The target is a helix-turn-helix domain-containing protein from Lactobacillales.

Target sequence (residues written without a prefix): MESLQVQLPNDLREATKTMIGDALSEAIKDVQNKNSFPPYLNKGEASAYCGVSRGVFNAWLKKYDIPTIQIDGVSRFRRKALDEFMQQHEK

Starting antibody Fv (heavy chain H: and light chain L:, each numbered sequentially): VH: EVKLLESGGGLVQPGGSQKLSCAASGFEFPFFSMSWVRQAPGKGLEWIGEIDSFSFTINYTPSLKDKFIISRDNAKNTLYLQMSKVRSEDTALYYCARQLQGRLEYWGQGTTLTVSS VL: DIVMTQAAFSNPVTLGTSASISCRSSKSLDGLDGDTYLYWYLQKPGQSPQLLIYQATERFSGVPDRFSSSGSGTDFTLRISRVEAEDVGVYYCAQHLDLPMTFGGGTKLEIK

All structures and binding changes here are computed predictions, not measurements.

## Mutant 1

Q: H:Phe32 rests on Lys63, H:Phe56 lies against Arg78, Lys80 and Ala81, and L:Tyr37 grazes Gly73. Does changing H:Phe32 to Leu, H:Phe56 to Ile and L:Tyr37 to Ile help or harm binding?

A: It harms predicted binding, so the starting design remains the running best. No reliable bound structure emerges. Replacing aromatic rings with smaller aliphatic groups may cost packing surface, but no single substitution can be blamed.

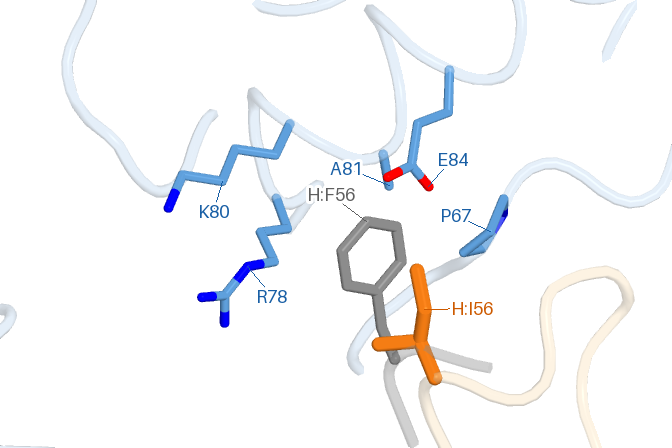
H:Phe56 to Ile near Arg78, Lys80 and Ala81, with the old side chain gray, the new one orange and target residues blue. Throughout, dashed lines are the polar contacts of just the one model drawn; the description keeps to bonds found in a majority of the models.

## Mutant 2

Q: H:Ser33 hydrogen-bonds to Asp65, while H:Ser53 bonds to that residue's backbone and touches Pro67. L:Leu32 shares a backbone hydrogen bond with Asp72. Do H:Ser33 to Arg, H:Ser53 to Asn and L:Leu32 to Ile favour binding or disfavour it?

A: They disfavour it in the model, and are dropped. The complex is too uncertain to show new contacts. Arginine could complement Asp65 in charge, but may be too long for a space that suits serine.

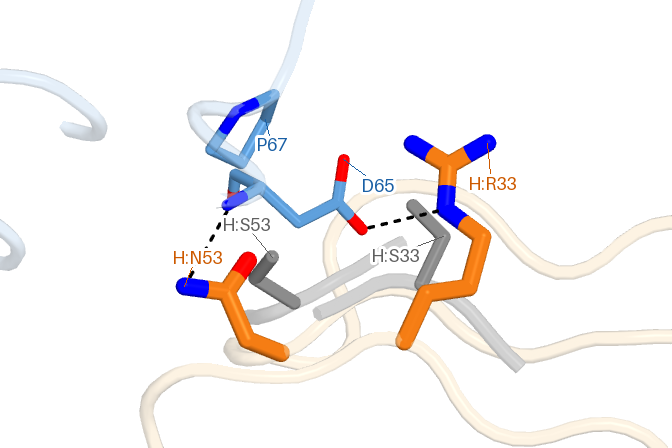
H:Ser33 to Arg and H:Ser53 to Asn, with the target's Asp65 and Pro67.

## Mutant 3

Q: H:Leu100, in CDR-H3, lies against Lys63, Tyr64 and Asp65. Does H:Leu100 to Gln raise binding?

A: It doesn't; it lowers predicted binding, and leucine stays. The mutant cannot be placed on the target with confidence. Since this substitution comes alone, it suggests that the surface around Tyr64 prefers a nonpolar partner to an amide that must shed water to fit.

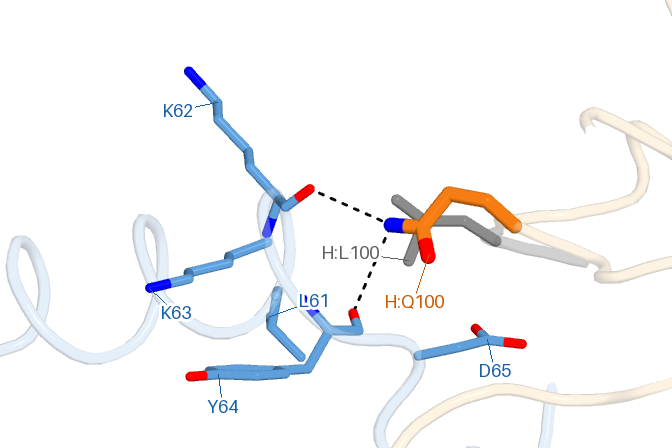
H:Leu100 to Gln beside the target stretch from Leu61 to Asp65.

## Mutant 4

Q: H:Glu28 hydrogen-bonds to Tyr64, and L:Asp33 touches Gly73. H:Phe31 nestles among Tyr64, Phe85, Gln88 and His89, its backbone bonded to that of Asp65. How does a mutant with H:Glu28 to Val, H:Phe31 to His and L:Asp33 to Lys compare with the running best?

A: It is predicted to underperform and is set aside, with no dependable binding geometry. Valine cannot keep the side-chain hydrogen bond, and histidine is more polar than phenylalanine. Either could matter, as could the light-chain charge reversal.

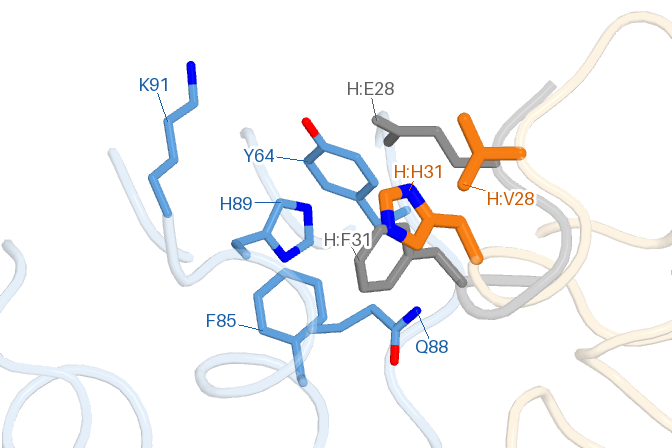
H:Phe31 to His and H:Glu28 to Val, with the target's Tyr64, Phe85, Gln88 and His89.

## Mutant 5

Q: In CDR-H2, H:Ser53 meets Pro67 and the Asp65 backbone, H:Phe56 covers Arg78, Lys80 and Ala81, and H:Thr57 hydrogen-bonds to Arg78. How would H:Ser53 to Ala, H:Phe56 to Tyr and H:Thr57 to Glu change engagement with the target?

A: They strengthen predicted engagement, and this becomes the running best. H:Glu57 forms a salt bridge with Arg78. H:Ala53 gives up the hydrogen bond but stays on Pro67, which H:Tyr56 now also reaches, and H:Glu28 settles against Tyr64. The new charge pair is a plausible source of the gain, although its effect is not isolated.

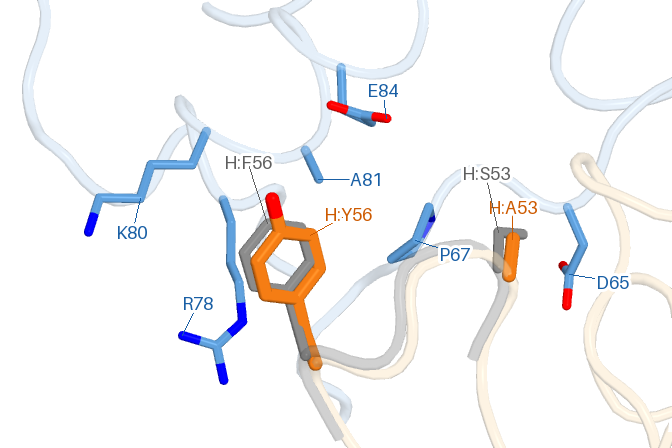
H:Phe56 to Tyr and H:Ser53 to Ala, with the target's Asp65, Pro67, Arg78, Lys80 and Ala81.

## Mutant 6

Q: H:Tyr56 contacts Pro67, Arg78, Lys80 and Ala81, and L:Tyr37 rests on Gly73. With H:Tyr56 to Phe and L:Tyr37 to Ile, how does affinity compare with the running best?

A: Predicted affinity is higher, and both substitutions carry forward. H:Phe56 keeps the same neighbours, while L:Ile37 has no lasting contact. Asp72 loses a salt bridge with L:Lys27 and packing with L:Leu97, but also its closeness to the like-charged L:Asp98. Relief of that repulsion, or removal of the hydroxyl at H:56, might explain the gain; the contacts do not settle it.

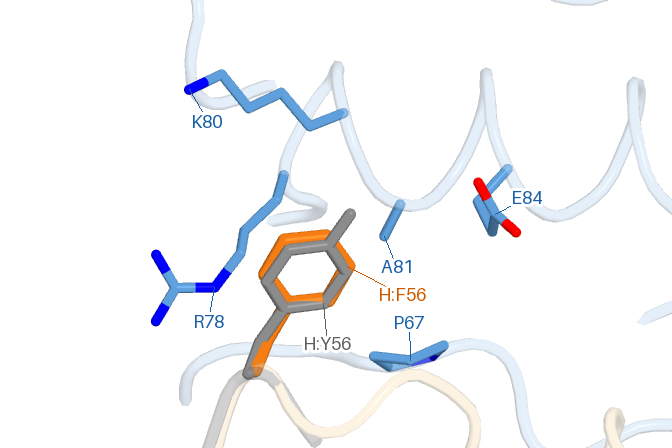
H:Tyr56 to Phe among the target's Pro67, Arg78, Lys80, Ala81 and Glu84.

## Mutant 7

Q: The ring of H:Phe31, in CDR-H1, sits among Tyr64, Phe85, Gln88 and His89. Does H:Phe31 to Asn help or harm binding?

A: It harms predicted binding severely, so phenylalanine is kept. No convincing complex is found. A small polar amide probably cannot replace a broad hydrophobic ring in this largely aromatic patch, which suggests that H:Phe31 is an anchor.

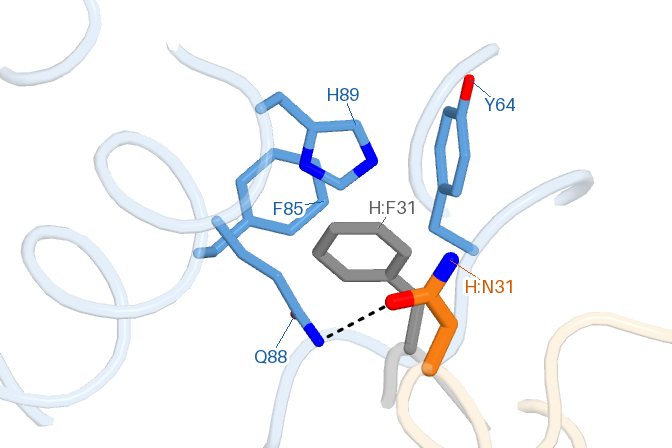
H:Phe31 to Asn, with the target's Tyr64, Phe85, Gln88 and His89.

## Mutant 8

Q: H:Gly102, in CDR-H3, makes no consistent contact with the target. Does H:Gly102 to Lys favour binding or disfavour it?

A: It favours predicted binding and joins the running best. The lysine only brushes Gln70, which hardly explains the result. Replacing a flexible glycine may also steady the loop that carries H:Leu100.

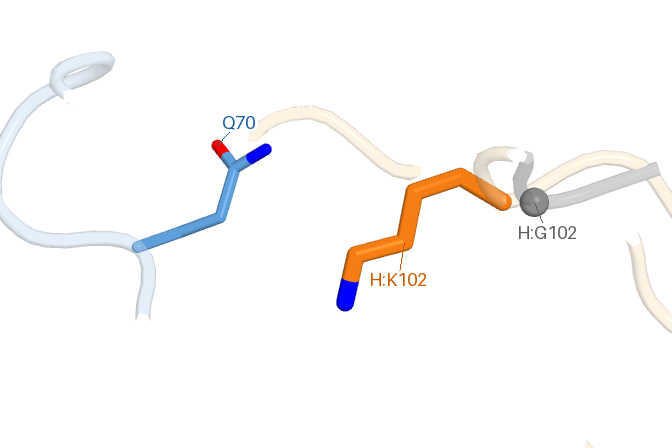
H:Gly102 to Lys near the target's Gln70.

## Mutant 9

Q: H:Glu28 leans on Tyr64 and hydrogen-bonds to it, H:Gln99 grazes Asp65, and H:Leu100 covers Tyr64 and Asp65. Do H:Glu28 to Met, H:Gln99 to Arg and H:Leu100 to Gln raise binding?

A: They don't; computed binding falls sharply, and none is kept. The bound arrangement is uncertain. Glutamine at H:100 is already unfavourable alone, and losing the glutamate's hydrogen bond or crowding the loop with arginine may add to the cost.

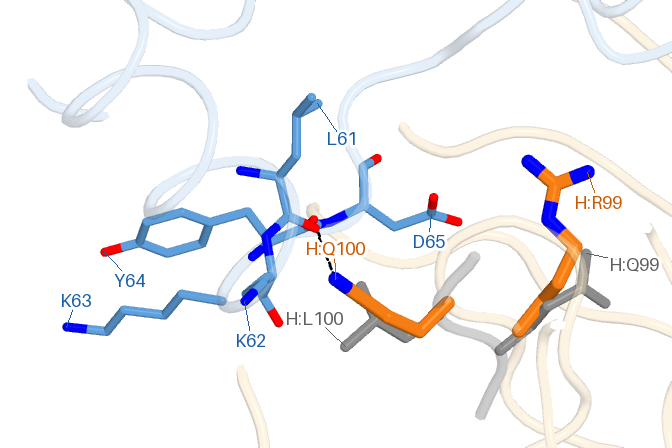
H:Leu100 to Gln and H:Gln99 to Arg, with the target's Leu61 to Asp65 segment.

## Mutant 10

Q: H:Lys102 lightly touches Gln70, and L:Leu32 lies against Asp72 and Gly73. How does a mutant with H:Lys102 to Phe and L:Leu32 to Pro fare against the running best?

A: It is expected to underperform, so the running best stands. H:Phe102 packs against Gln70, while L:Pro32 keeps Gly73 but loses Asp72. Proline may distort CDR-L1, or the lysine's charge may be missed. Closer packing at Gln70 is not enough to make the pair an improvement.

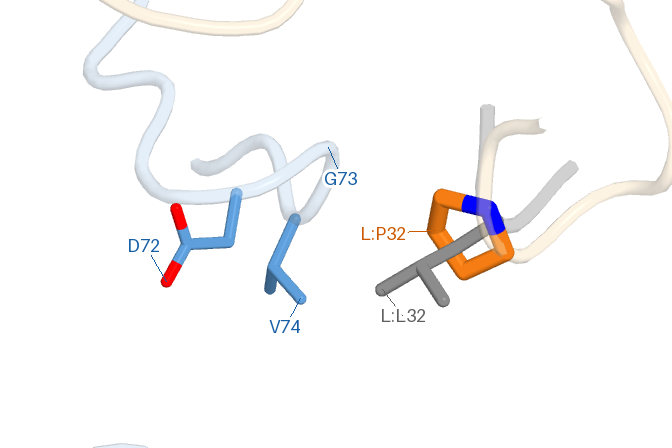
L:Leu32 to Pro beside the target's Asp72, Gly73 and Val74.

## Mutant 11

Q: L:Leu32, in CDR-L1, contacts the target loop at Asp72 and Gly73. How would L:Leu32 to Ser change engagement?

A: It leaves modelled engagement about the same, and the running best keeps leucine. Serine makes only glancing contact with Gly73. The leucine's packing therefore seems to contribute little, perhaps because aspartate and glycine offer little hydrophobic surface.

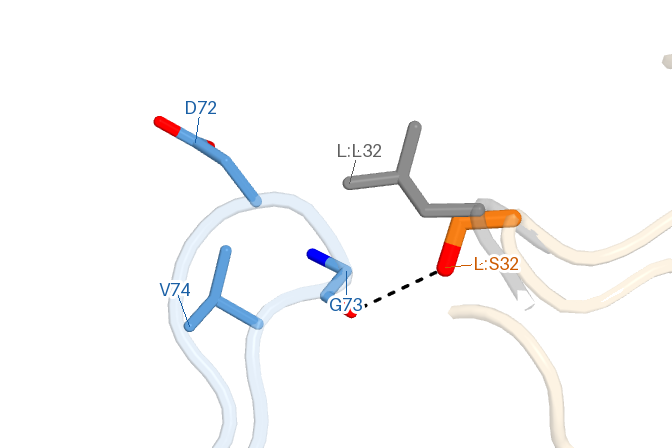
L:Leu32 to Ser beside the target's Asp72, Gly73 and Val74.

## Mutant 12

Q: H:Ser33 hydrogen-bonds to Asp65, and H:Leu100 rests on Tyr64 and Asp65. With H:Ser33 to Thr and H:Leu100 to Gly, how does affinity compare with the running best?

A: Predicted affinity falls far short, and both are discarded. There is no trustworthy complex to inspect. Glycine removes the leucine's packing surface and may loosen the loop, while threonine keeps a hydroxyl but adds a methyl group that may not fit.

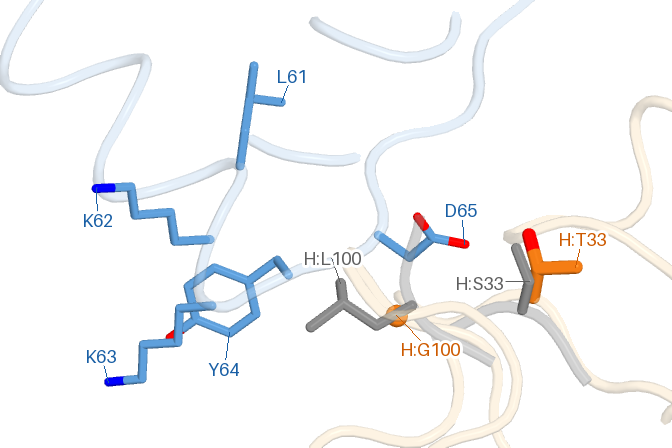
H:Leu100 to Gly and H:Ser33 to Thr, overlaid on the running best's pose beside the target's Leu61 to Asp65 segment.

## Mutant 13

Q: H:Glu28 bonds to and packs against Tyr64, while H:Phe56 spans Pro67, Arg78, Lys80 and Ala81. Do H:Glu28 to Phe and H:Phe56 to Trp help or harm binding?

A: They harm predicted binding greatly, and neither is adopted. The antibody's placement is unresolved. Tryptophan may be too bulky for a site that accepts phenylalanine and tyrosine, or the lost hydrogen bond to Tyr64 may be responsible.

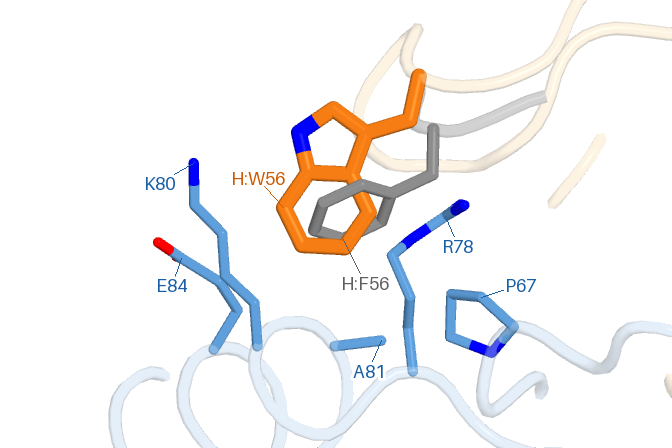
H:Phe56 to Trp among the target's Pro67, Arg78, Lys80, Ala81 and Glu84.

## Mutant 14

Q: H:Phe31 occupies the patch around Tyr64 and Phe85, H:Ser33 bonds to Asp65, and H:Asp52 touches Pro67. Do H:Phe31 to Met, H:Ser33 to Phe and H:Asp52 to Glu favour binding or disfavour it?

A: They strongly disfavour it in the model, leaving the running best unchanged. New contacts cannot be assigned reliably. Methionine lacks the flat ring, phenylalanine cannot supply serine's hydrogen bond, and glutamate is longer than aspartate, so each could disturb the fit.

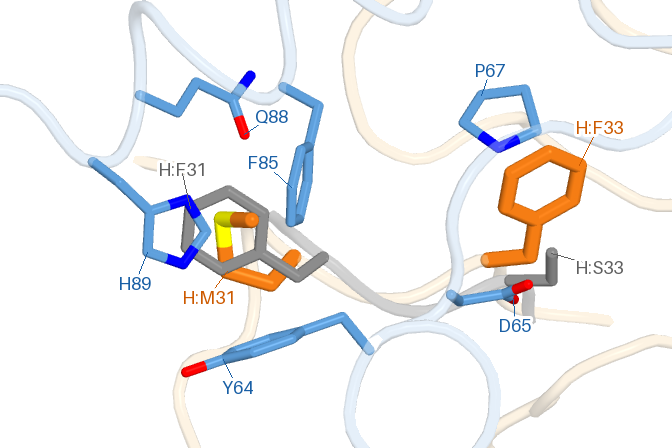
H:Phe31 to Met and H:Ser33 to Phe, with the target's Tyr64, Asp65, Pro67 and Phe85.

## Mutant 15

Q: L:Ile37 has no persistent contact with the target. Does L:Ile37 to Tyr, a return to the starting residue, raise binding?

A: It does, by prediction, and this becomes the running best. Tyrosine lies against Gly73 and hydrogen-bonds to its backbone. L:Leu32 regains its backbone bond with Asp72, L:Asp33 meets Gly73, and H:Lys102 packs against Gln70. Tyrosine's reach and hydroxyl probably help seat CDR-L1 on this loop. This hints that mutant 6 owes its gain to H:Phe56, though H:102 differs between the two comparisons.

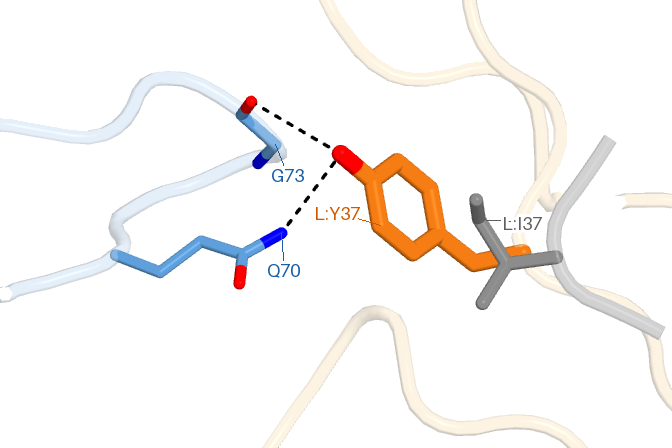
L:Ile37 to Tyr, with the target's Gln70 and Gly73.

## Mutant 16

Q: H:Asp52 rests on Pro67, and H:Leu100 on Tyr64 and Asp65. How does a mutant with H:Asp52 to Thr and H:Leu100 to Tyr compare with the running best?

A: It is predicted to underperform by a wide margin and is not retained. No clear binding mode emerges. Tyrosine may overfill the leucine's space, although the branched, uncharged threonine at H:52 could also contribute.

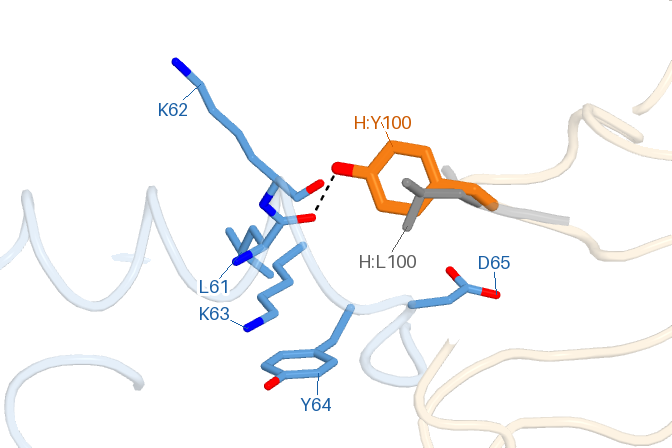
H:Leu100 to Tyr beside the target stretch from Leu61 to Asp65.

## The overall best

Mutant 15 is the overall best, with a confidently modelled interface and far better predicted binding than the start. Its net substitutions are H:Ser53 to Ala, H:Thr57 to Glu and H:Gly102 to Lys.

Final sequence: VH: EVKLLESGGGLVQPGGSQKLSCAASGFEFPFFSMSWVRQAPGKGLEWIGEIDAFSFEINYTPSLKDKFIISRDNAKNTLYLQMSKVRSEDTALYYCARQLQKRLEYWGQGTTLTVSS VL: DIVMTQAAFSNPVTLGTSASISCRSSKSLDGLDGDTYLYWYLQKPGQSPQLLIYQATERFSGVPDRFSSSGSGTDFTLRISRVEAEDVGVYYCAQHLDLPMTFGGGTKLEIK

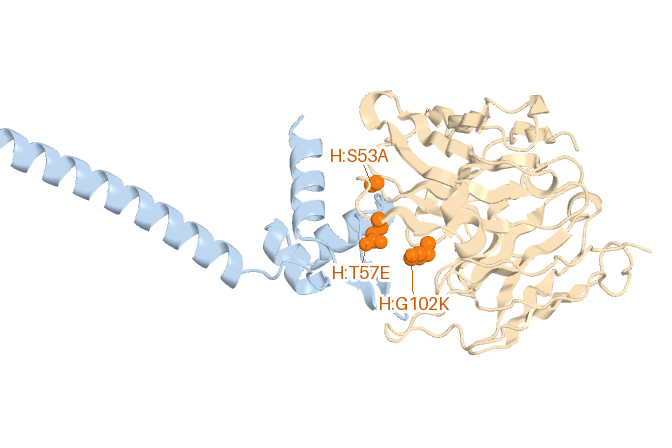
The whole final complex, with the target pale blue, the antibody pale orange and side chains that differ from the start as orange spheres.

## What this target wants

The predictions favour a hydrophobic core supplied by the heavy chain. Single substitutions support an aromatic ring at H:31, against Tyr64 and Phe85, and leucine at H:100, against Tyr64 and Asp65. H:Phe54, which is never varied, and H:Phe56 cover Pro67 and the helix around Ala81.

Around that core, the favoured design has matched polar partners: H:Glu28 for Tyr64, a small H:Ser33 for Asp65, and an acidic H:Glu57 for Arg78. Alanine is accepted at H:53. These preferences are less certain because they come from combined substitutions. Lysine in place of glycine at H:102 and tyrosine in place of isoleucine at L:37 each improve predicted binding alone, while L:32 takes serine about as well as leucine.

The predictions argue most directly against polar amides at H:31 and H:100. Combinations that enlarge H:Ser33, replace H:Glu28 or H:Asp52, put isoleucine or tryptophan at H:56, or put glycine or tyrosine at H:100 also fare poorly. Overall, the model favours preserving the core and adding complementary contacts at its edges.